Fitting a helical minibinder to the strands and loops of an aldolase

A protein surface rich in charged and polar groups is already well served by water. A binder has to replace the hydrogen bonds it displaces, accommodate neighbouring charges of both signs, and cover whatever nonpolar surface it can find. That was the problem posed by a site of strands and loops on a putative 4-hydroxy-4-methyl-2-oxoglutarate aldolase from Alphaproteobacteria.

The target sequence was: MQNNDDIVEELSKLNSSIIHDALRSEGFSDQTLPPEIRPLKYEKVLAGKIWTLSGELNEKAEVHDTLLSWTEFLSNAEPNSIVVCQPNNHSIALMGELSAETLKKRNIIGYIADGGCRDVTRIKNEIKFPVYCRFNTPKDIAGKWLTKSMGKKICIENTPIDTGDYLIADEDGIVIIPKNIVRKIINKAKNDLNSEDKMRIAILNGENPKKAYLKYKKF

The starting binder, 89 residues long, was: GVEDLFDKYNLTEKERKLFKKIKRQFENALKMLEREGDGDEEENLEFLVQMLISAFRNYYASDRVLKAFVEYLRQNGFDELAERFLKRL

Here is the predicted structure of the unmutated complex.
């Protein structure tokens, strides 16, 4: 009845702002990722269950070591999830066109990195795989970076994230929803959206904004 | 408190703000671990190490901020975390 597909479908009909407000009302004020993490190209709401990746720069890594650990990630990422990467640097690309094609073929539905991306034109226009990142760079990972964890807890600035948490991302930003409260947050967001619709109808019918607010207690 | 550490390590105003920012991130990570309960101790420790690595590298934190934060960790009972963090950084 209340399965993961239902949750993701319900999130897809909402927006990041209403989910943020619901989380804040429940005491979760630090669930929005840094605003520098932007979509390569925005087309629609991205919502889904999170699978996490982390790694670090390593000057002693050889190219084979990097590519072995990177292809291990590509092999193990959970289908029907959104990968969220904590790369622990702001200098190299943690996504490129072959990786995007591979993830898309494996039914991964999006990729978010607190780091860079390359091959941006092909990813956004031809492959059309949803990617959010901090910046674009041609600098690769080979011989420079190794994975440290897959499917474990990560932290992007103020926001701790676990595999199995949910997210919603749109043009306003990316909001992380703890798995243990996701149903509660969705229910609250739906109620808040309904209240906003009543306020919207009142305003569009010409009611004074202050009067409408006093009546509906929502804006 | 942390004000004594700021004075001890001669942190500038910018460095003090960064320390407080990292401290908030660390506290949020701890709150998640407390909320979720009985996670594997080694995995939780690794998670906290990764959080600190990310913060110190991404913000280009100075050696003075690093020294102050390591002492903060030790003063608050996070000696093993401090040791692993320093080894990895």
């Amino acid at each position: 009845m209340q399965n993961n597909d239902d949750i993701v479908e319900e999130l897809s009909k909402l927006n990041s702002s209403i989910i943020h407000d619901a989380l804040r009302s429940e005491g979760f004020s630090d669930q929005t990722l840094p605003p520098e993490i932007r979509p390569l190209k925005y087309e629609k709401v991205l919502a889904g269950k999170i699978w996490t990746l982390s790694g670090e720069l390593n000057e002693k890594a050889e190219v084979h070591d990097t590519l072995l650990s990177w292809t291990e990630f590509l092999s193990n990422a959970e289908p029907n999830s959104i990968v969220v990467c904590q790369p622990n640097n702001h200098s190299i690309a943690l996504m490129g066109e072959l990786s995007a094609e591979t993830l898309k073929k494996r039914n991964i539905i999006g990729y978010i990195a607190d780091g860079g991306c390359r091959d941006v034109t092909r990813i956004k226009n031809e492959i059309k795989f949803p990617v959010y990142c901090r910046f674009n760079t041609p600098k690769d990972i080979a011989g420079k970076w190794l994975t440290k964890s897959m499917g474990k807890k990560i932290c992007i600035e103020n926001t701790p994230i676990d595999t199995g948490d949910y997210l919603i991302a749109d043009e306003d930003g990316i909001v992380i929803i703890p798995k243990n409260i996701v149903r509660k947050i969705i229910n609250k967001a739906k109620n808040d959206l309904n209240s906003e619709d009543k306020m919207r109808i009142a305003i569009l019918n010409g009611e004074n904004p202050k009067k409408a607010y006093l009546k509906y207690k929502k804006f | 408190g942390v004000e004594d550490l700021f004075d001890k390590y001669n942190l500038t105003e910018k460095e003090r703000k960064l320390f407080k920012k990292i401290k908030r991130q660390f506290e949020n990570a701890l709150k998640m671990l407390e909320r979720e309960g009985d996670g594997d101790e080694e995995e939780n420790l690794e998670f906290l190490v990764q959080m600190l690595i990310s913060a110190f590298r991404n913000y280009y934190a100075s050696d003075r901020v690093l020294k102050a934060f390591v002492e903060y960790l030790r003063q608050n009972g996070f000696d093993e975390l401090a040791e692993r963090f320093l080894k990895r950084l």

Every structure and outcome described here came from computational prediction, and none was measured in a lab. A script chose the edits, and each candidate was built on and compared with the current lead, initially the starting binder. Edited positions always belong to the binder.

The first candidate changed Q to N at position 50, in helix 3, and was predicted to bind better. The glutamine had hydrogen bonded to the target's S54 and made a backbone hydrogen bond with its Q86. Asparagine kept those links and added side-chain hydrogen bonds to the target's Q86 and N88. Being one carbon shorter probably placed the amide more neatly among these polar groups. This candidate became the current lead.

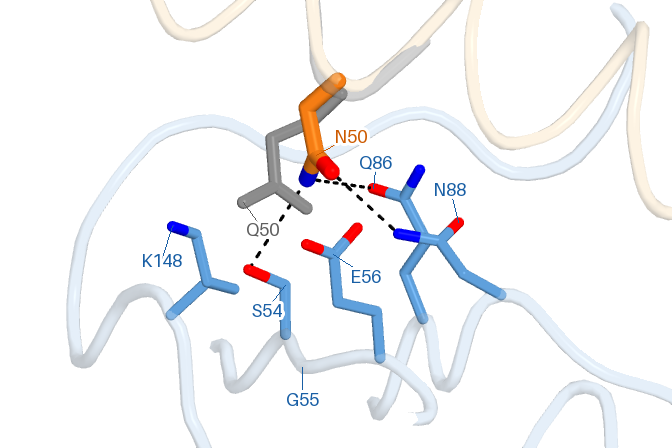
Q to N at position 50 near the target's S54, Q86 and N88, with the old side chain gray, the new one orange and target residues blue. Only one of the repeated predictions is pictured each time, with dashes for its possible hydrogen bonds; some don't hold up in repeat predictions, and the text doesn't count them.

Changing F to T at position 47, also in helix 3, brought a large predicted loss. The phenylalanine ring had rested against the target's K153 and I154, and with threonine the binder could no longer be placed reliably. A small, partly polar side chain presumably could not cover the same surface. F47 stayed.

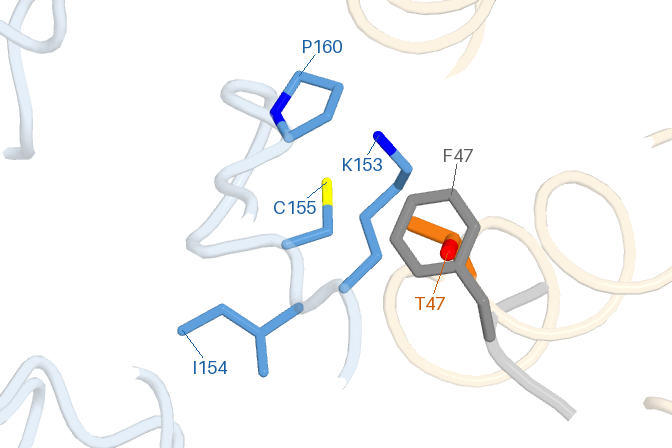
F to T at position 47, with the target's K153, I154, C155 and P160.

An edit of R to N at position 24, in helix 2, was predicted to be harmless. A salt bridge to the target's D30 gave way to a hydrogen bond with its N158, apparently an even trade. Like the other ties, this one left the current lead in place.

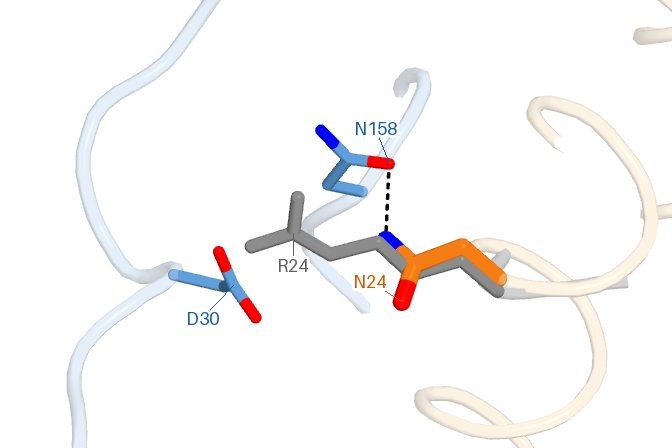
R to N at position 24, beside the target's D30 and N158.

With S to D at position 54, in helix 3, predicted binding stayed about the same. Serine had hydrogen bonded to the target's N88. Aspartate instead hydrogen bonded to the target's Q86 and formed a salt bridge with K148, but it also sat near the negatively charged E56. Attraction and repulsion may have cancelled.

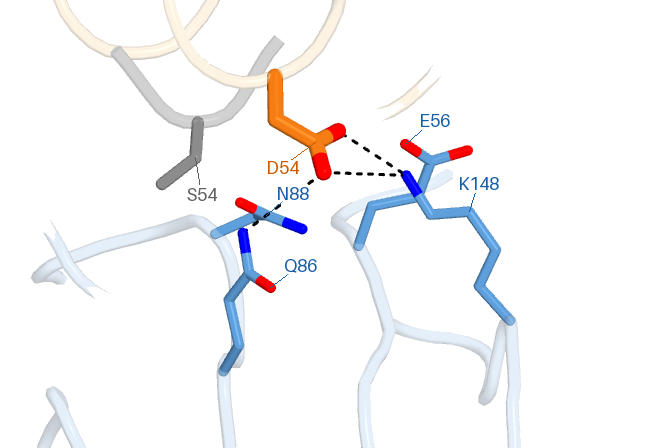
S to D at position 54, among the target's E56, Q86, N88 and K148.

Swapping N to D at position 44, in helix 3, made no real predicted difference. The asparagine had only grazed the target's K153, and the aspartate found no lasting partner despite its complementary charge.

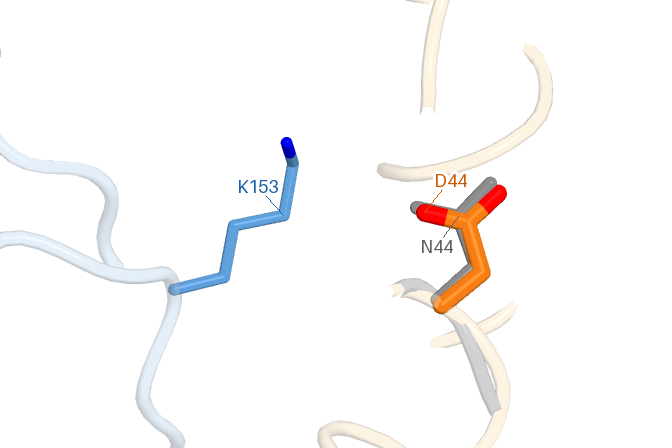
N to D at position 44, shown with the target's K153.

The candidate with R to S at position 57, in helix 3, was expected to bind about as well as the current lead. It gave up a salt bridge to the target's E56 and merely brushed its N88. Exposed salt bridges often add little, because both partners are comfortable in water, and that may have applied here.

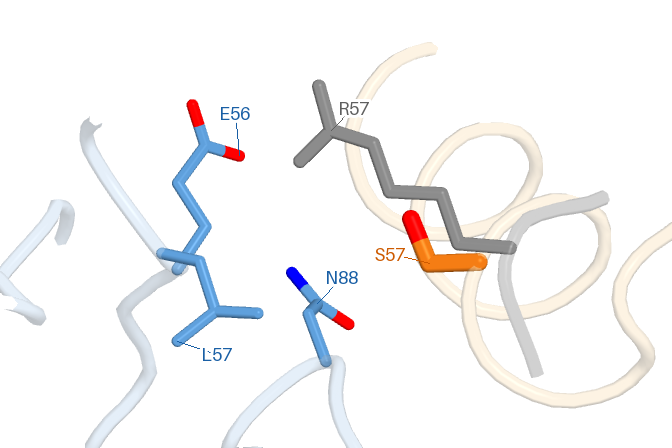
R to S at position 57, near the target's E56, L57 and N88.

Two helix 2 edits, N to Y at position 28 and A to V at position 29, gave what was expected to be a far weaker binder. The asparagine had hydrogen bonded to the target's D30 and the backbone of N158, while the alanine lay just within reach of the target's P160. The variant had no dependable bound arrangement. Lost hydrogen bonds or crowding by larger side chains could have been responsible, but neither edit was tested alone, and both were dropped.

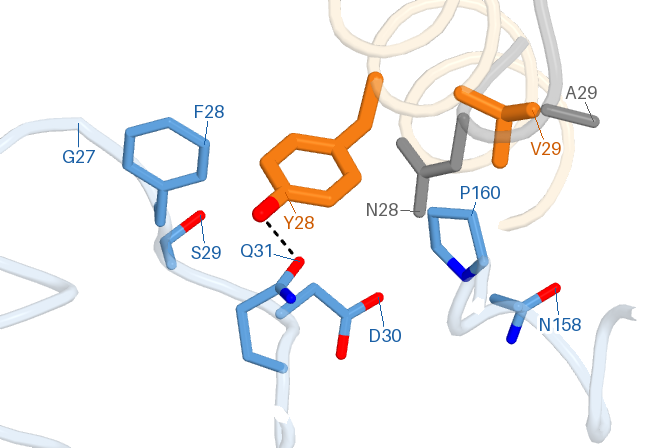
N to Y at position 28 and A to V at position 29, with the target's F28, D30, N158 and P160.

Combining N to T at position 50 with R to S at position 88, in helix 5, was predicted to be harmful. Threonine traded the hydrogen bonds to the target's S54, Q86 and N88 for one to K148. Serine lost the arginine's salt bridge to the target's E56 and made no consistent contact. Given the earlier predicted gain at position 50, the dismantled network was a likely cause, though the two effects could not be separated. Neither edit was kept.

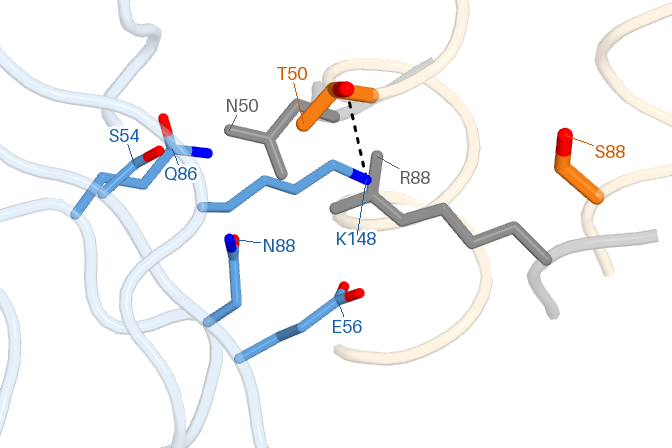
N to T at position 50 and R to S at position 88, with the target's S54, E56, Q86, N88 and K148.

The pairing of F to E at position 47 and N to Q at position 58, both in helix 3, was predicted to bind far worse. A charge replaced the ring beside the target's K153 and I154, and a longer amide replaced the asparagine that had touched the target's H90 and hydrogen bonded to the backbone of N89. No trustworthy complex emerged, and the pair was discarded. Losing the ring may have been enough, as it was with threonine, so the effect of Q58 remained unknown.

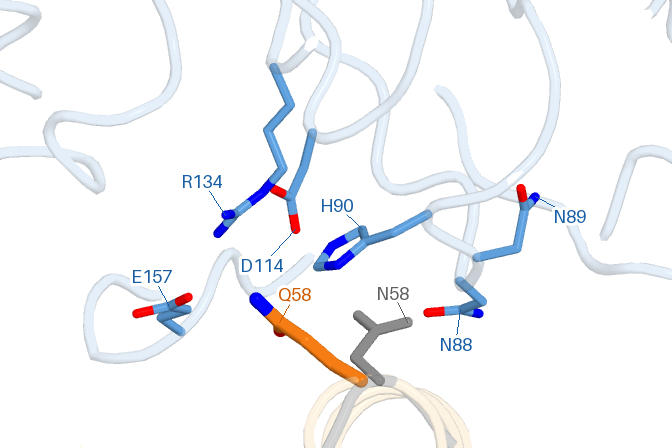
N to Q at position 58, laid onto the earlier design's pose, near the target's N88, N89 and H90.

Changing M to F at position 32, in helix 2, along with S to G at position 54 produced a predicted gain. Phenylalanine met the same target residues as methionine (K153, P160, I161 and D162), perhaps covering them better with its rigid ring. Glycine gave up the serine's hydrogen bond and only skimmed the target's Q86 and N88, possibly letting the helix settle closer. The binder's D38 also took over from its E36 in a salt bridge with the target's K153. Credit could not be divided, and both edits entered the current lead.

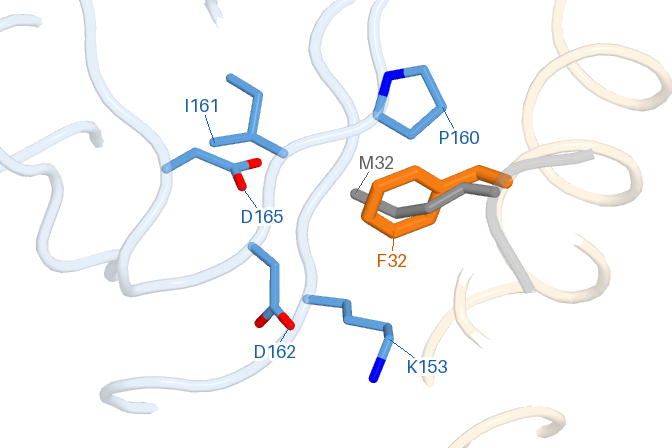
M to F at position 32, against the target's K153, P160, I161 and D162.

Predicted binding held level with I to N at position 53, in helix 3, and R to Q at position 88. Position 53 exchanged contact with the target's N88 for a hydrogen bond to E56. Position 88 lost its salt bridge to that glutamate, but hydrogen bonded to the target's K148, whose charge had opposed the arginine's. The exchanges seemed to balance, and neither was carried forward.

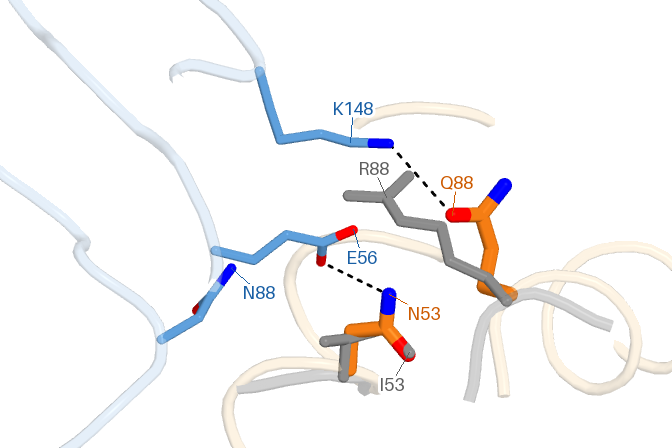
R to Q at position 88 and I to N at position 53, around the target's E56, N88 and K148.

The helix 2 edits Q to M at position 25 and E to T at position 36 were together predicted to be helpful. Methionine lay against the target's E157 and N158 as glutamine had, but with no amide to pull out of water. Threonine kept contact with the target's K153 while removing a negative charge close to D162. The binder's K21 also gained a salt bridge to the target's E157. Any of these shifts could have contributed, and the pair joined the current lead.

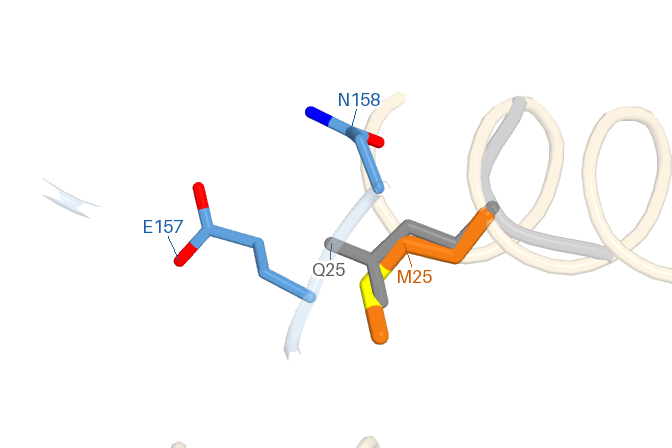
Q to M at position 25, beside the target's E157 and N158.

Making M to F at position 51 and Y to R at position 59, both in helix 3, led to a predicted loss. Phenylalanine touched the target's C155 as methionine had, and arginine turned the tyrosine's hydrogen bond with the target's E157 into a salt bridge. The binder's K21 lost some contact with that glutamate, hinting at competition, but the contacts did not clearly explain the result. Both edits were set aside.

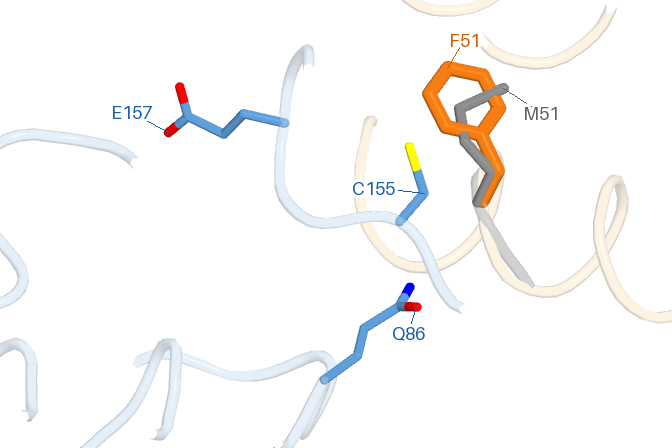
M to F at position 51, with the target's Q86, C155 and E157.

A candidate carrying R to D at position 35, in helix 2, and D to E at position 38, in the following loop, was expected to be a weaker binder. The arginine had leaned on the target's F28, and the original aspartate had formed a salt bridge with K153, albeit close to the target's D162. Neither replacement kept hold of the target, and the binder's F32 and T36 lost contacts too. This edge of the interface appeared to loosen, and the current lead stood.

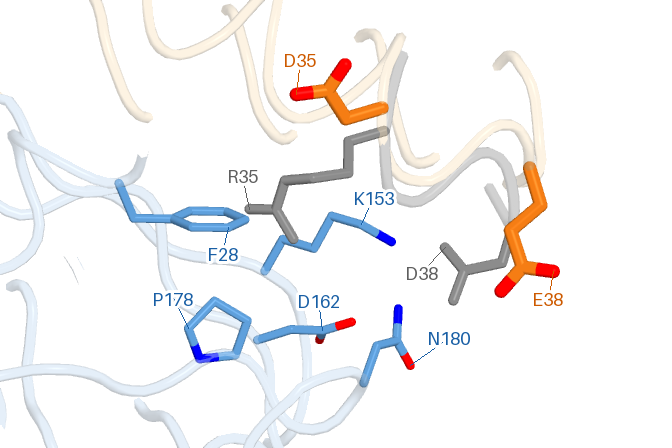
D to E at position 38 and R to D at position 35, with the target's F28, K153, D162 and P178.

The edit I to L at position 53 was predicted to be neutral and was not adopted. Leucine kept the contact with the target's N88 and also reached E56. Together with the asparagine result, this suggested a tolerant position.

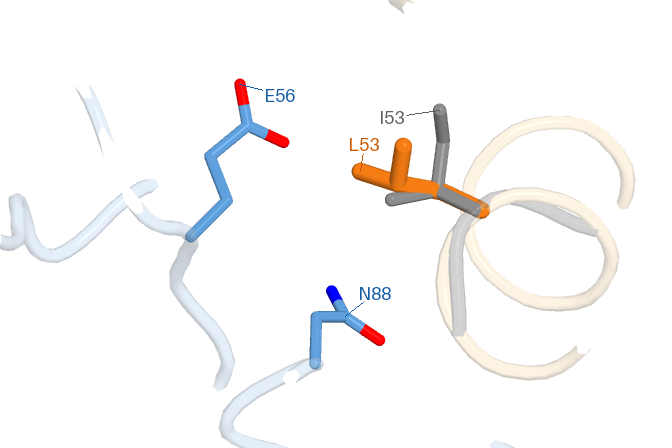
I to L at position 53, next to the target's E56 and N88.

A steep predicted loss followed F to A at position 47 and R to Q at position 57. Where the ring had spanned the target's K153, I154 and C155, alanine reached only K153. Glutamine lost the salt bridge to the target's E56 and a hydrogen bond to the backbone of L57, and contacts along helix 2 shifted as well. Since serine had been tolerated at position 57, the missing ring was the likelier cause. Neither edit was retained.

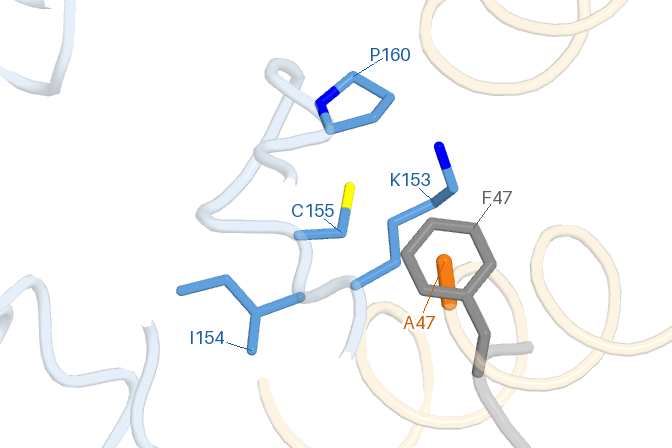
F to A at position 47, with the target's K153, I154, C155 and P160.

Pairing R to F at position 24 with R to K at position 88 left predicted binding essentially unchanged, so the current lead remained. Phenylalanine lay against the target's D30 and N158 in place of the salt bridge to D30, while lysine preserved the bridge to the target's E56. Once again, position 24 seemed not to need its charge.

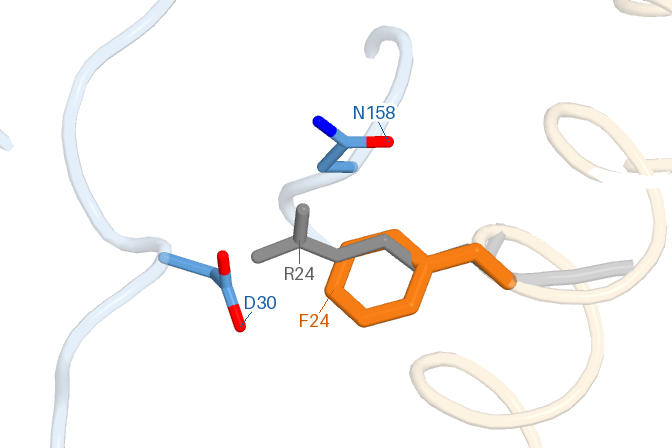
R to F at position 24, beside the target's D30 and N158.

The best design overall carried Q to M at position 25, M to F at position 32, E to T at position 36, Q to N at position 50 and S to G at position 54. It had a confidently modelled interface and was predicted to bind far better than the starting binder.

Its sequence was: GVEDLFDKYNLTEKERKLFKKIKRMFENALKFLERTGDGDEEENLEFLVNMLIGAFRNYYASDRVLKAFVEYLRQNGFDELAERFLKRL

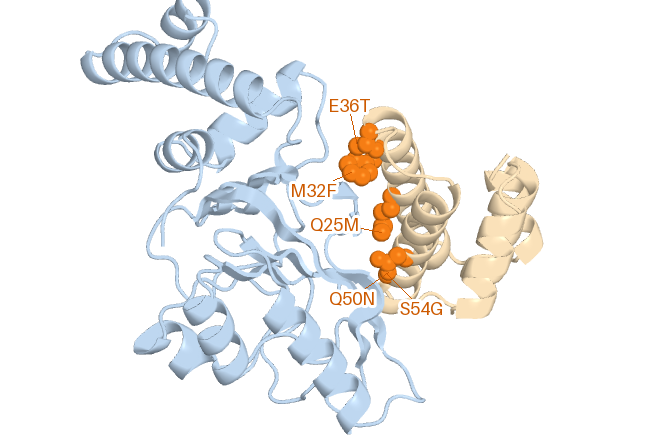
The final complex, with the target pale blue, the binder pale orange and side chains that differ from the start as orange spheres.

For this target, the predictions favored an interface carried by binder helices 2 and 3. The clearest preferences, each supported by a lone edit, were a large nonpolar ring at position 47 over the target's K153 to C155, and a short amide at position 50 among the target's S54, Q86 and N88. On the evidence of paired edits, they also favored phenylalanine at 32 with glycine at 54, and methionine at 25 with uncharged threonine at 36. Binder positions 24, 44, 53, 57 and 88 tolerated at least some substitutions.

The predictions argued most strongly against a small or charged residue at 47 and against enlarging the binder's N28 and A29 together. They also disfavored the paired replacements tried for its R35 and D38, and for its M51 and Y59. An extra salt bridge was no guarantee of a predicted gain on a surface where opposite charges sat so close together.